Q: The target is a halobacterial output domain-containing protein from Haladaptatus, possibly a single domain of it: MTSGDQFEPSTKTVNSLAIVEAVANREGVPALQLQPPLYEAVDPDALDTLLTTERSVSQSPITIQFEYAGYRIIVDSDDEFRIE

The starting nanobody, numbered sequentially, is: QVQLQESGGGLVQAGGSLRLSCAASGSISDSAIMGWYRQAPGKQREFVAISLGKMLVYAGSVKGRFTISRDNAKNTVYLQMNSLEPEDTAVYYCNVNQGGVDYWGQGTQVTVSA

Modelled complex:
Amino acid sequence: MTSGDQFEPSTKTVNSLAIVEAVANREGVPALQLQPPLYEAVDPDALDTLLTTERSVSQSPITIQFEYAGYRIIVDSDDEFRIE
Amino acid sequence: QVQLQESGGGLVQAGGSLRLSCAASGSISDSAIMGWYRQAPGKQREFVAISLGKMLVYAGSVKGRFTISRDNAKNTVYLQMNSLEPEDTAVYYCNVNQGGVDYWGQGTQVTVSA
């Protein structure tokens, strides 16, 4: 997937930074200017921990859901997420 | 010490709904992980849903049908189960993880008939 509403993770998979960048793109602002900061919506360390491969032995996918900057963020396992 | 009491289980026809509740006694931090697991006869206990701060995490098999919610003032976690299928038949267990320690309820039976 490419730019626009989709983005590429900067390292391995979906992470806090990738989510902030995608929302900033939706808002039409640079990520550094995006308000509110992600930590007001979720604990970024907890989110990144859930997104790591700690659950890699699970054959069943998980879905993570939270609200950020007026959007619903839905992460469907691996390296895919969407913004509603 | 934390004690958990589930309620809301029962018998329901396929396509129906149930709402489970789990009230925790004792001191529960707002940062505690509260959630639901289930165990069907002859199977291992499996993850259903957890509430971790403002994040909700679901097993793929229940996504879109089940909704977890939490009332920190009441130390209570809920599981709204819609569009129930016979495969959802299981004993549902409330779980709290706090300080790395898991606390478990006694379980509540959910039976979904065809």
């Amino acid at each position: 997937m490419t730019s626009g509403d989709q983005f590429e993770p900067s390292t391995k998979t979906v992470n806090s930074l990738a989510i902030v960048e995608a929302v900033a793109n939706r808002e039409g602002v640079p990520a550094l200017q995006l308000q509110p900061p992600l930590y007001e919506a979720v604990d970024p360390d907890a989110l990144d921990t859930l997104l790591t491969t700690e659950r890699s032995v699970s054959q069943s996918p998980i879905t993570i859901q939270f609200e950020y900057a007026g959007y619903r963020i839905i992460v469907d396992s691996d390296d895919e997420f969407r913004i509603e | 010490q934390v004690q958990l009491q589930e309620s809301g289980g029962g018998l329901v026809q396929a396509g129906g709904s149930l709402r489970l509740s789990c009230a925790a006694s004792g001191s529960i931090s707002d940062s505690a992980i509260m959630g639901w697991y289930r165990q069907a006869p002859g199977k291992q206990r499996e993850f259903v849903a957890i509430s971790l701060g403002k994040m909700l995490v679901y097993a793929g098999s229940v996504k879109g049908r089940f909704t977890i919610s939490r009332d920190n003032a009441k130390n209570t976690v809920y599981l709204q189960m819609n569009s129930l299928e016979p495969e959802d038949t299981a004993v549902y267990y409330c779980n709290v993880n706090q300080g790395g320690v898991d606390y478990w309820g006694q379980g509540t039976q959910v039976t979904v008939s065809a």

A: All structures and outcomes here come from comparing computer predictions of the interface, not from measurement.

Q: What happens on changing the binder's lysine 54 to threonine and tyrosine 58 to glutamate, both in CDR2?

A: The mutant ranks lower than the start. Originally, Lys54 hydrogen-bonds to the backbone of target Glu40 and rests on Ala41, while Tyr58 pairs backbones with target Thr63. The mutant cannot be placed reliably, so the cause is unclear.

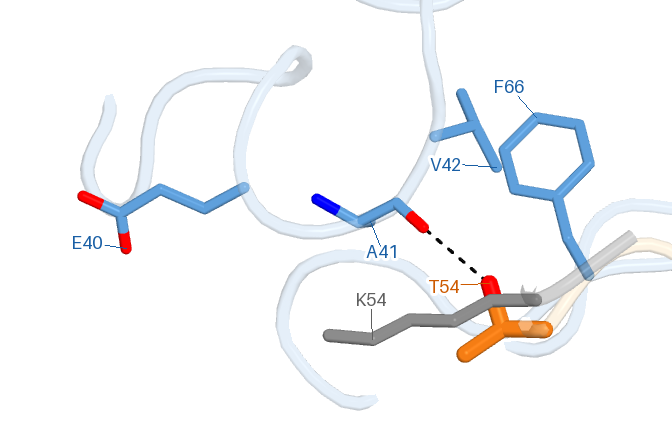
Lysine 54 to threonine near target Glu40 and Ala41, with the old side chain gray, the new one orange and target residues blue. In every panel, a dashed line is a polar contact in that particular model; the description keeps to bonds found in a majority of the models.

Q: And leucine 52 to tryptophan in CDR2, with glycine 100 to aspartate in CDR3?

A: Predicted affinity rises, and this mutant becomes the baseline. Leu52 only grazes the target's helical Ala46 and Leu50, whereas the broad tryptophan ring lies against both. Position 100 has no consistent contact either way, so covering that nonpolar patch is the likelier cause, though the edits are not separated.

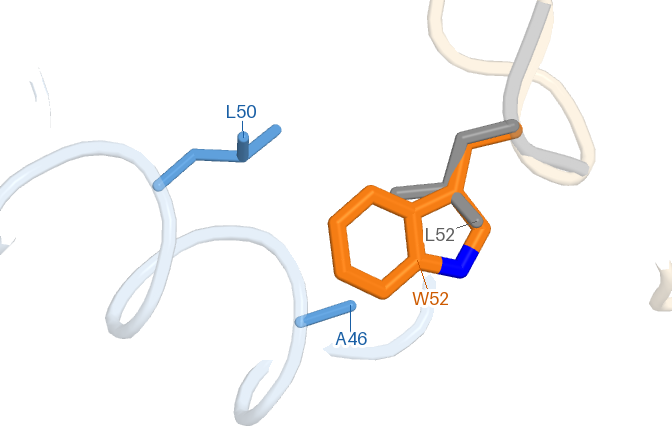
Leucine 52 to tryptophan beside target Ala46 and Leu50.

Q: What about tryptophan 52 to tyrosine with valine 57 to phenylalanine, also in CDR2?

A: The modelled interaction gets much weaker. In the baseline, Trp52 covers the helix and the binder's Val57 sits against target Ile62 and Ile64, on a strand. No dependable arrangement emerges for the mutant; phenylalanine may be too bulky, but either edit could be responsible.

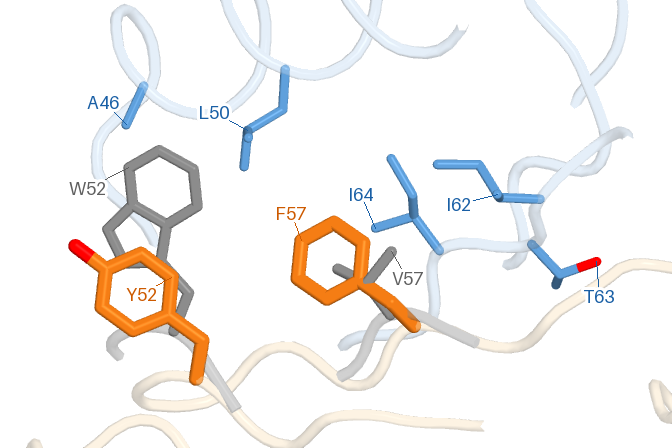
Valine 57 to phenylalanine and tryptophan 52 to tyrosine, with target Ala46, Leu50, Ile62 and Ile64.

Q: How about valine 57 to leucine with tyrosine 58 to glycine?

A: Predicted affinity is lower than the baseline's. Leu57 keeps both target isoleucines and adds Leu50, and Gly58 retains the backbone bond. However, binder Met55 loses target Ala46, and the framework's Lys63 loses target Thr63. The longer leucine or the flexible glycine may shift the fit.

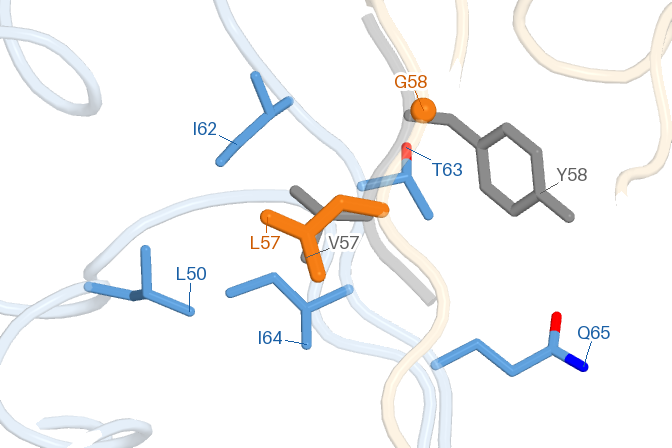
Valine 57 to leucine and tyrosine 58 to glycine, with target Leu50, Ile62, Thr63 and Ile64.

Q: And leucine 56 to valine with alanine 59 to leucine, both in CDR2?

A: It ranks about the same, so neither edit is kept. Val56 preserves the backbone hydrogen bond to target Gln65 and also leans on that residue. Position 59 stays peripheral, now brushing target Ser60 as well as Pro61.

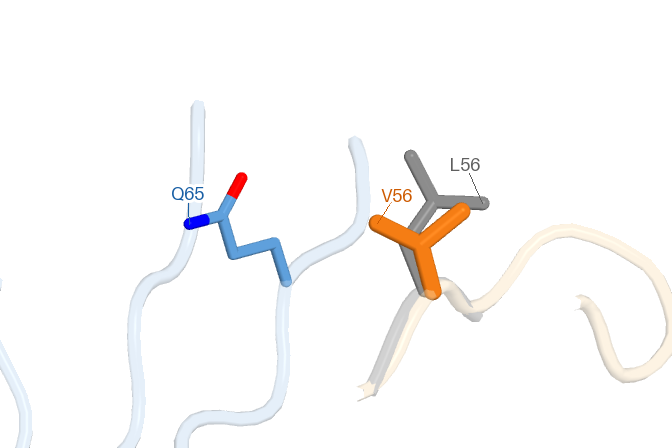
Leucine 56 to valine beside target Gln65.

Q: What does leucine 56 to isoleucine do alone?

A: Predicted affinity falls. The backbone bond to target Gln65 survives, so the contacts do not explain the drop.

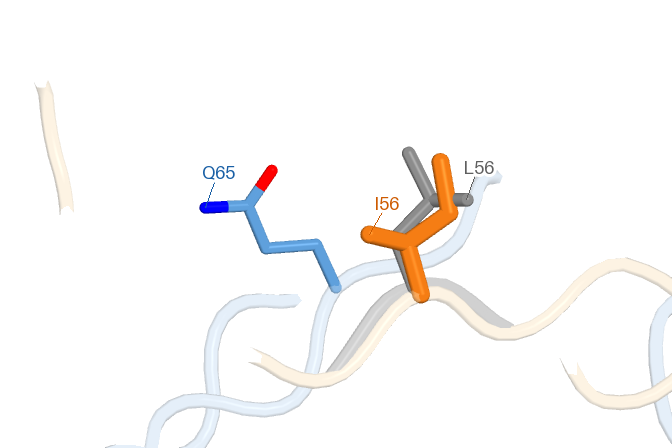
Leucine 56 to isoleucine beside target Gln65.

Q: And tyrosine 58 to isoleucine?

A: Predicted affinity is essentially unchanged, and the baseline stands. The bond to target Thr63 persists, although binder Lys63 no longer rests on that residue. Because the bond uses main-chain atoms, the aromatic ring seems dispensable.

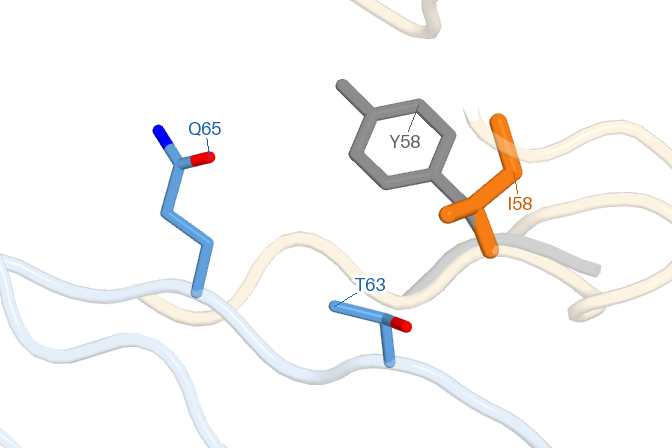
Tyrosine 58 to isoleucine near target Thr63 and Gln65.

Q: What comes of tryptophan 52 to isoleucine with leucine 56 to glutamine?

A: This mutant is expected to be a weaker binder. Gln56 keeps the backbone bond, but Ile52 gives up target Ala46 and Leu50, and binder Met55 also loses Ala46. Uncovering the helix is a plausible cause, though glutamine may contribute.

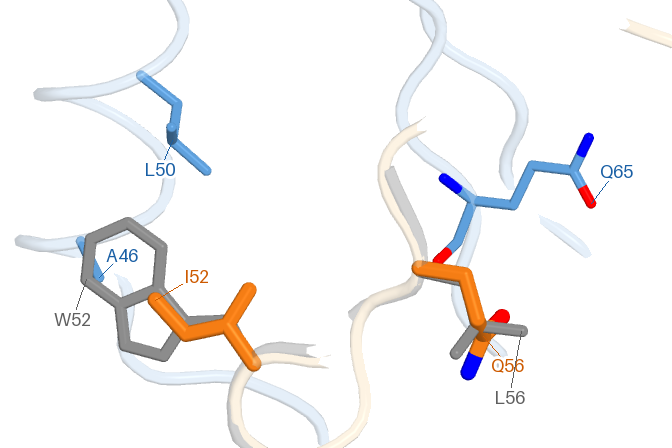
Leucine 56 to glutamine and tryptophan 52 to isoleucine, with target Ala46, Leu50 and Gln65.

Q: What about methionine 55 to tryptophan, in CDR2?

A: It ranks far lower. Met55 fills a hydrophobic pocket formed by target Val42, Ala46, Leu47, Leu50, Ile64 and Phe66. With tryptophan, the binder's placement becomes uncertain. Presumably a slim, flexible chain fits between helix and strand where a rigid double ring cannot.

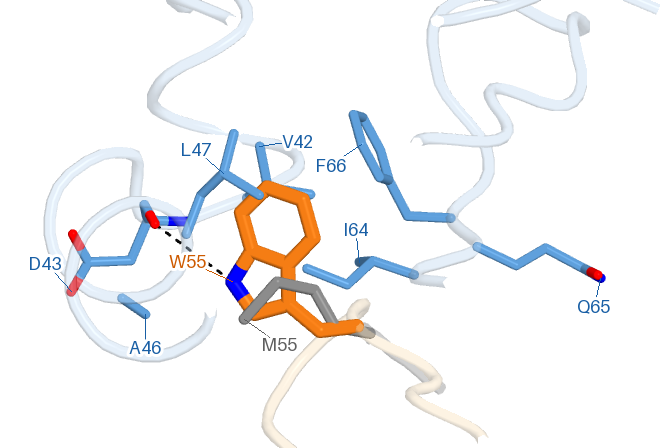
Methionine 55 to tryptophan among target Val42, Ala46, Leu47, Ile64 and Phe66.

Q: And leucine 56 to isoleucine together with valine 57 to threonine?

A: Predicted affinity falls sharply, and the complex has no trustworthy geometry. Ile56 is already unfavorable alone, but the larger drop suggests that threonine adds a cost. Though shaped like valine, it would bring a hydroxyl against the target's nonpolar Ile62 and Ile64.

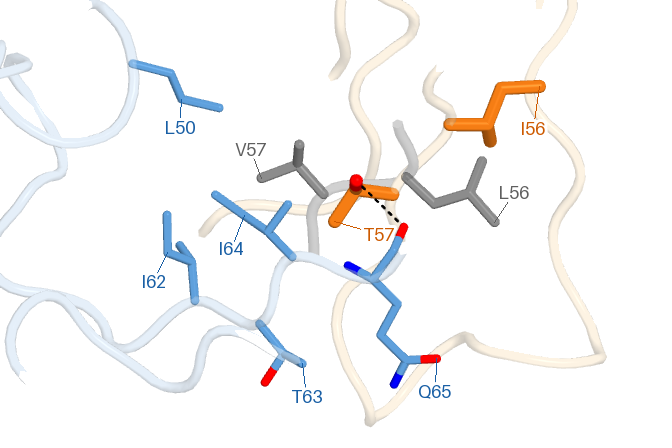
Valine 57 to threonine and leucine 56 to isoleucine, with target Ile62, Ile64 and Gln65.

Q: How does lysine 54 to serine fare with methionine 55 to threonine?

A: The mutant is expected to be a much weaker binder. Its position is too uncertain to show what becomes of the lysine's hydrogen bond or the methionine's pocket. Short, polar threonine would probably fill that pocket poorly, but the serine's share is unknown.

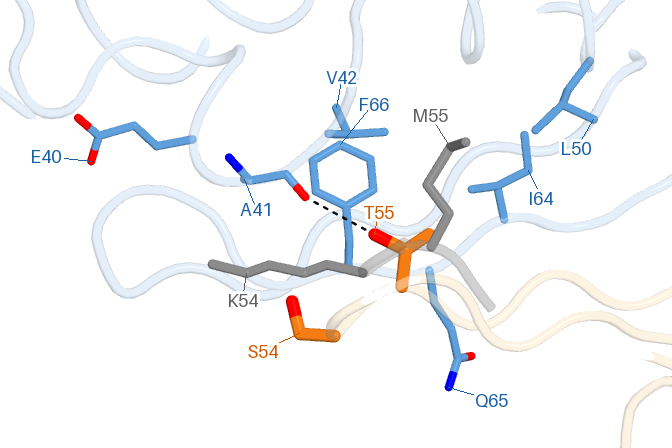
Methionine 55 to threonine and lysine 54 to serine, with target Glu40, Ala41, Val42, Ile64 and Phe66.

Q: What about tryptophan 52 to alanine?

A: The modelled interaction gets weaker. Alanine's methyl group makes no lasting contact with target Ala46 or Leu50. As a lone edit, this supports the idea that the large ring itself contributes.

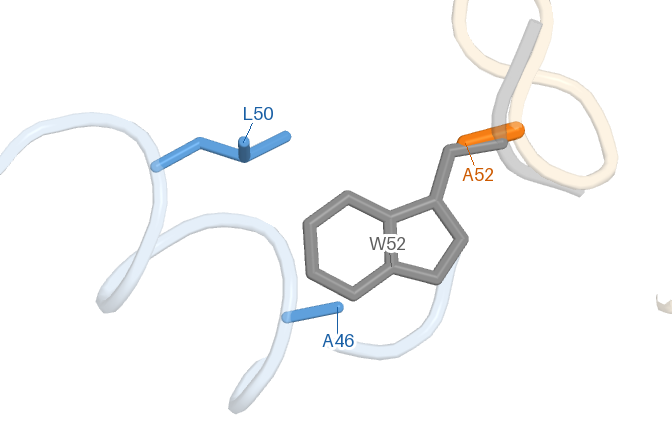
Tryptophan 52 to alanine beside target Ala46 and Leu50.

Q: And lysine 54 to glycine?

A: This ranks higher, so Gly54 joins Trp52 and Asp100 in the baseline. The hydrogen bond to target Glu40 goes, and glycine only skims target Ala41, Val42, Gln65 and Phe66. However, the binder's neighboring Gly53 gains a backbone hydrogen bond with Asp43 in a target loop. Glycine's conformational freedom may let CDR2 bend into that position.

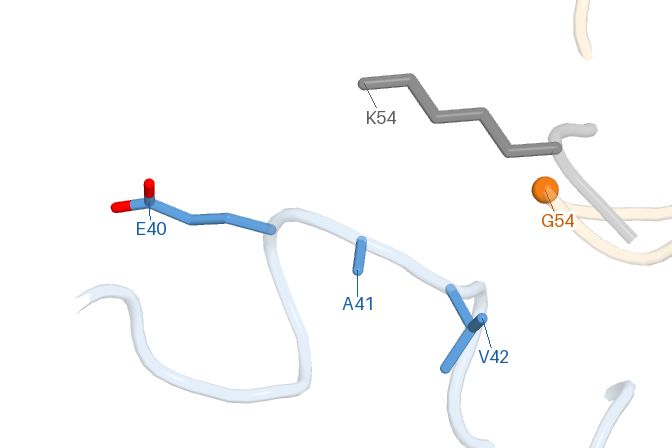
Lysine 54 to glycine near target Glu40, Ala41 and Val42.

Q: From there, what about aspartate 30 to threonine in CDR1, with leucine 56 to tryptophan?

A: Predicted affinity holds about level, and neither edit is carried forward. Position 30 has no stable contact before or after. Trp56 keeps the backbone bond and lies on target Gln65 and Phe66, while binder Val57 reaches target Leu50, all without evident benefit.

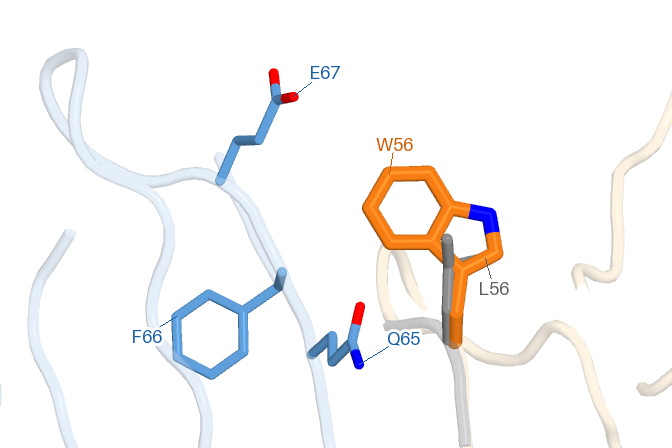
Leucine 56 to tryptophan beside target Gln65, Phe66 and Glu67.

Q: And leucine 56 to tryptophan with valine 101 to isoleucine in CDR3?

A: Again it ranks about level with the baseline, which stays. Binder Trp56 and Val57 gain the same contacts as in the previous mutant, and neither residue at 101 engages the target consistently.

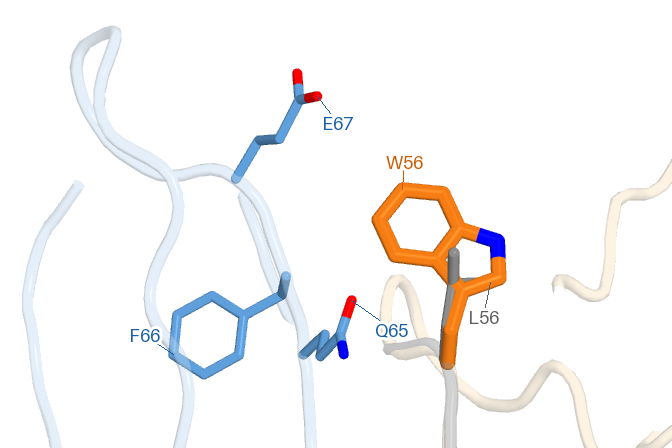
Leucine 56 to tryptophan, with target Gln65, Phe66 and Glu67.

Q: What follows from aspartate 30 to alanine with tryptophan 52 to leucine?

A: Predicted affinity is lower. In this baseline Trp52 spans target Ala46, Thr49 and Leu50, while leucine holds only Leu50. The binder's framework Phe47 also loses target Ile62. Position 30 remains unengaged, so the smaller side chain at 52 is the likelier cause.

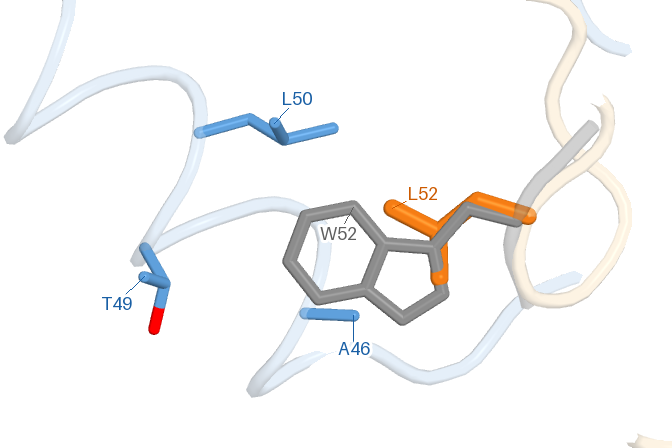
Tryptophan 52 to leucine beside target Ala46, Thr49 and Leu50.

Q: And aspartate 30 to valine with tryptophan 52 to leucine?

A: This also ranks lower. Leu52 again retains only target Leu50, and Val30 finds no steady partner. Binder Phe47 keeps its contact this time, which points to reduced helix coverage as the shared problem.

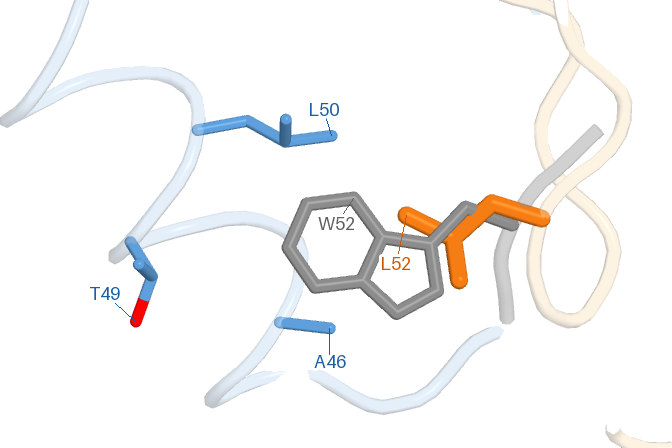
Tryptophan 52 to leucine, with target Ala46, Thr49 and Leu50.

Q: What does leucine 56 to tryptophan do by itself?

A: The modelled interaction is about as strong as before, so leucine stays. The backbone bond to target Gln65 remains, and the ring settles against Phe66 and Glu67. Extra contact here appears to add little.

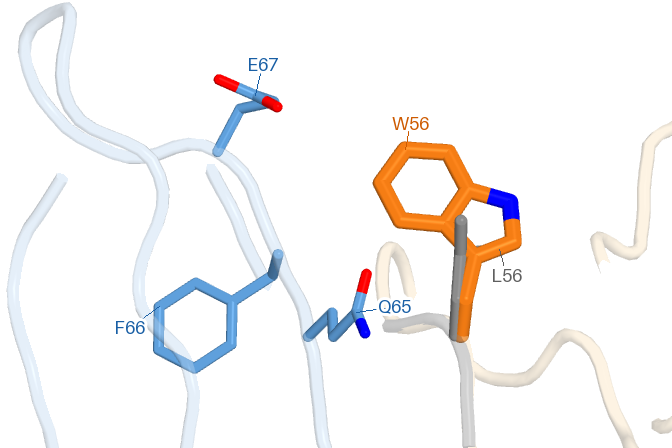
Leucine 56 to tryptophan near target Gln65, Phe66 and Glu67.

Q: How about glycine 54 to tyrosine with tyrosine 58 to isoleucine?

A: Predicted affinity falls steeply. Tyr54 rests on target Ala41 and Ile58 keeps its backbone bond, but binder Gly53 loses its bond to target Asp43, and Trp52 loses target Thr49. Since Ile58 alone is neutral in the earlier baseline, replacing the glycine probably does the damage.

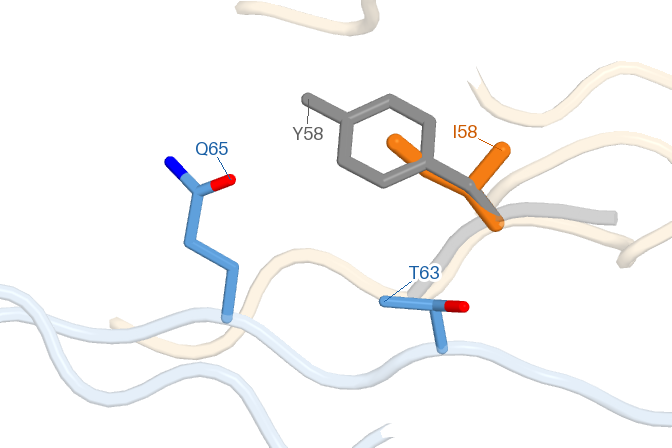
Tyrosine 58 to isoleucine beside target Thr63 and Gln65.

Q: Which design ranks highest overall?

A: The one combining leucine 52 to tryptophan, lysine 54 to glycine and glycine 100 to aspartate: QVQLQESGGGLVQAGGSLRLSCAASGSISDSAIMGWYRQAPGKQREFVAISWGGMLVYAGSVKGRFTISRDNAKNTVYLQMNSLEPEDTAVYYCNVNQGDVDYWGQGTQVTVSA

It ranks far higher than the start, and its interface is predicted with moderate confidence.

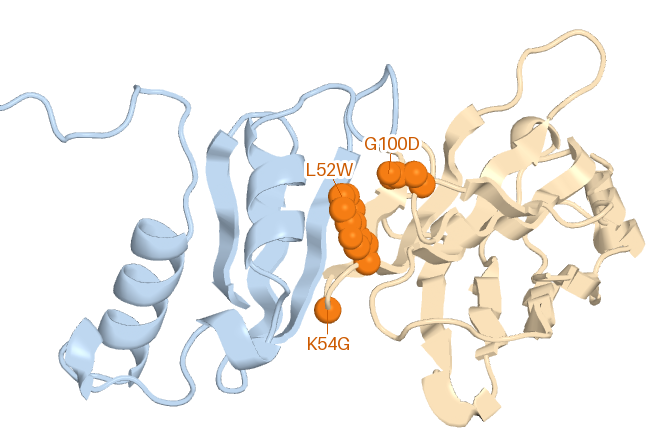
The whole final complex, with the target pale blue, the binder pale orange and side chains that differ from the start as orange spheres.

Q: What does this target want from a binder?

A: The predictions favor an interface built from CDR2 and nearby framework. Binder Leu56, Tyr58 and Gly60 pair backbones with target Gln65, Thr63 and Pro61, as adjacent strands do. Side chains have some latitude there: valine or tryptophan at 56 and isoleucine at 58 are tolerated, although isoleucine at 56 is not.

They also favor closely fitted hydrophobic groups: flexible methionine at 55 in the pocket, compact valine at 57 against target Ile62 and Ile64, and broad tryptophan at 52 over the helix. Glycine is preferred at 54, apparently because it lets Gly53 bond to target Asp43.

In the framework, Phe47 lies against target Val57, Ser58 and Ile62, and Lys63 forms a salt bridge with target Asp76 while sitting near the like-charged Arg82; no edit tests either. The CDR1 and CDR3 positions tried, including 100, make no steady contact.

The predictions argue against shrinking 52, enlarging 55 to tryptophan and, on the less direct evidence of paired edits, placing a bulky ring at 54 or 57 or a polar side chain at 55 or 57.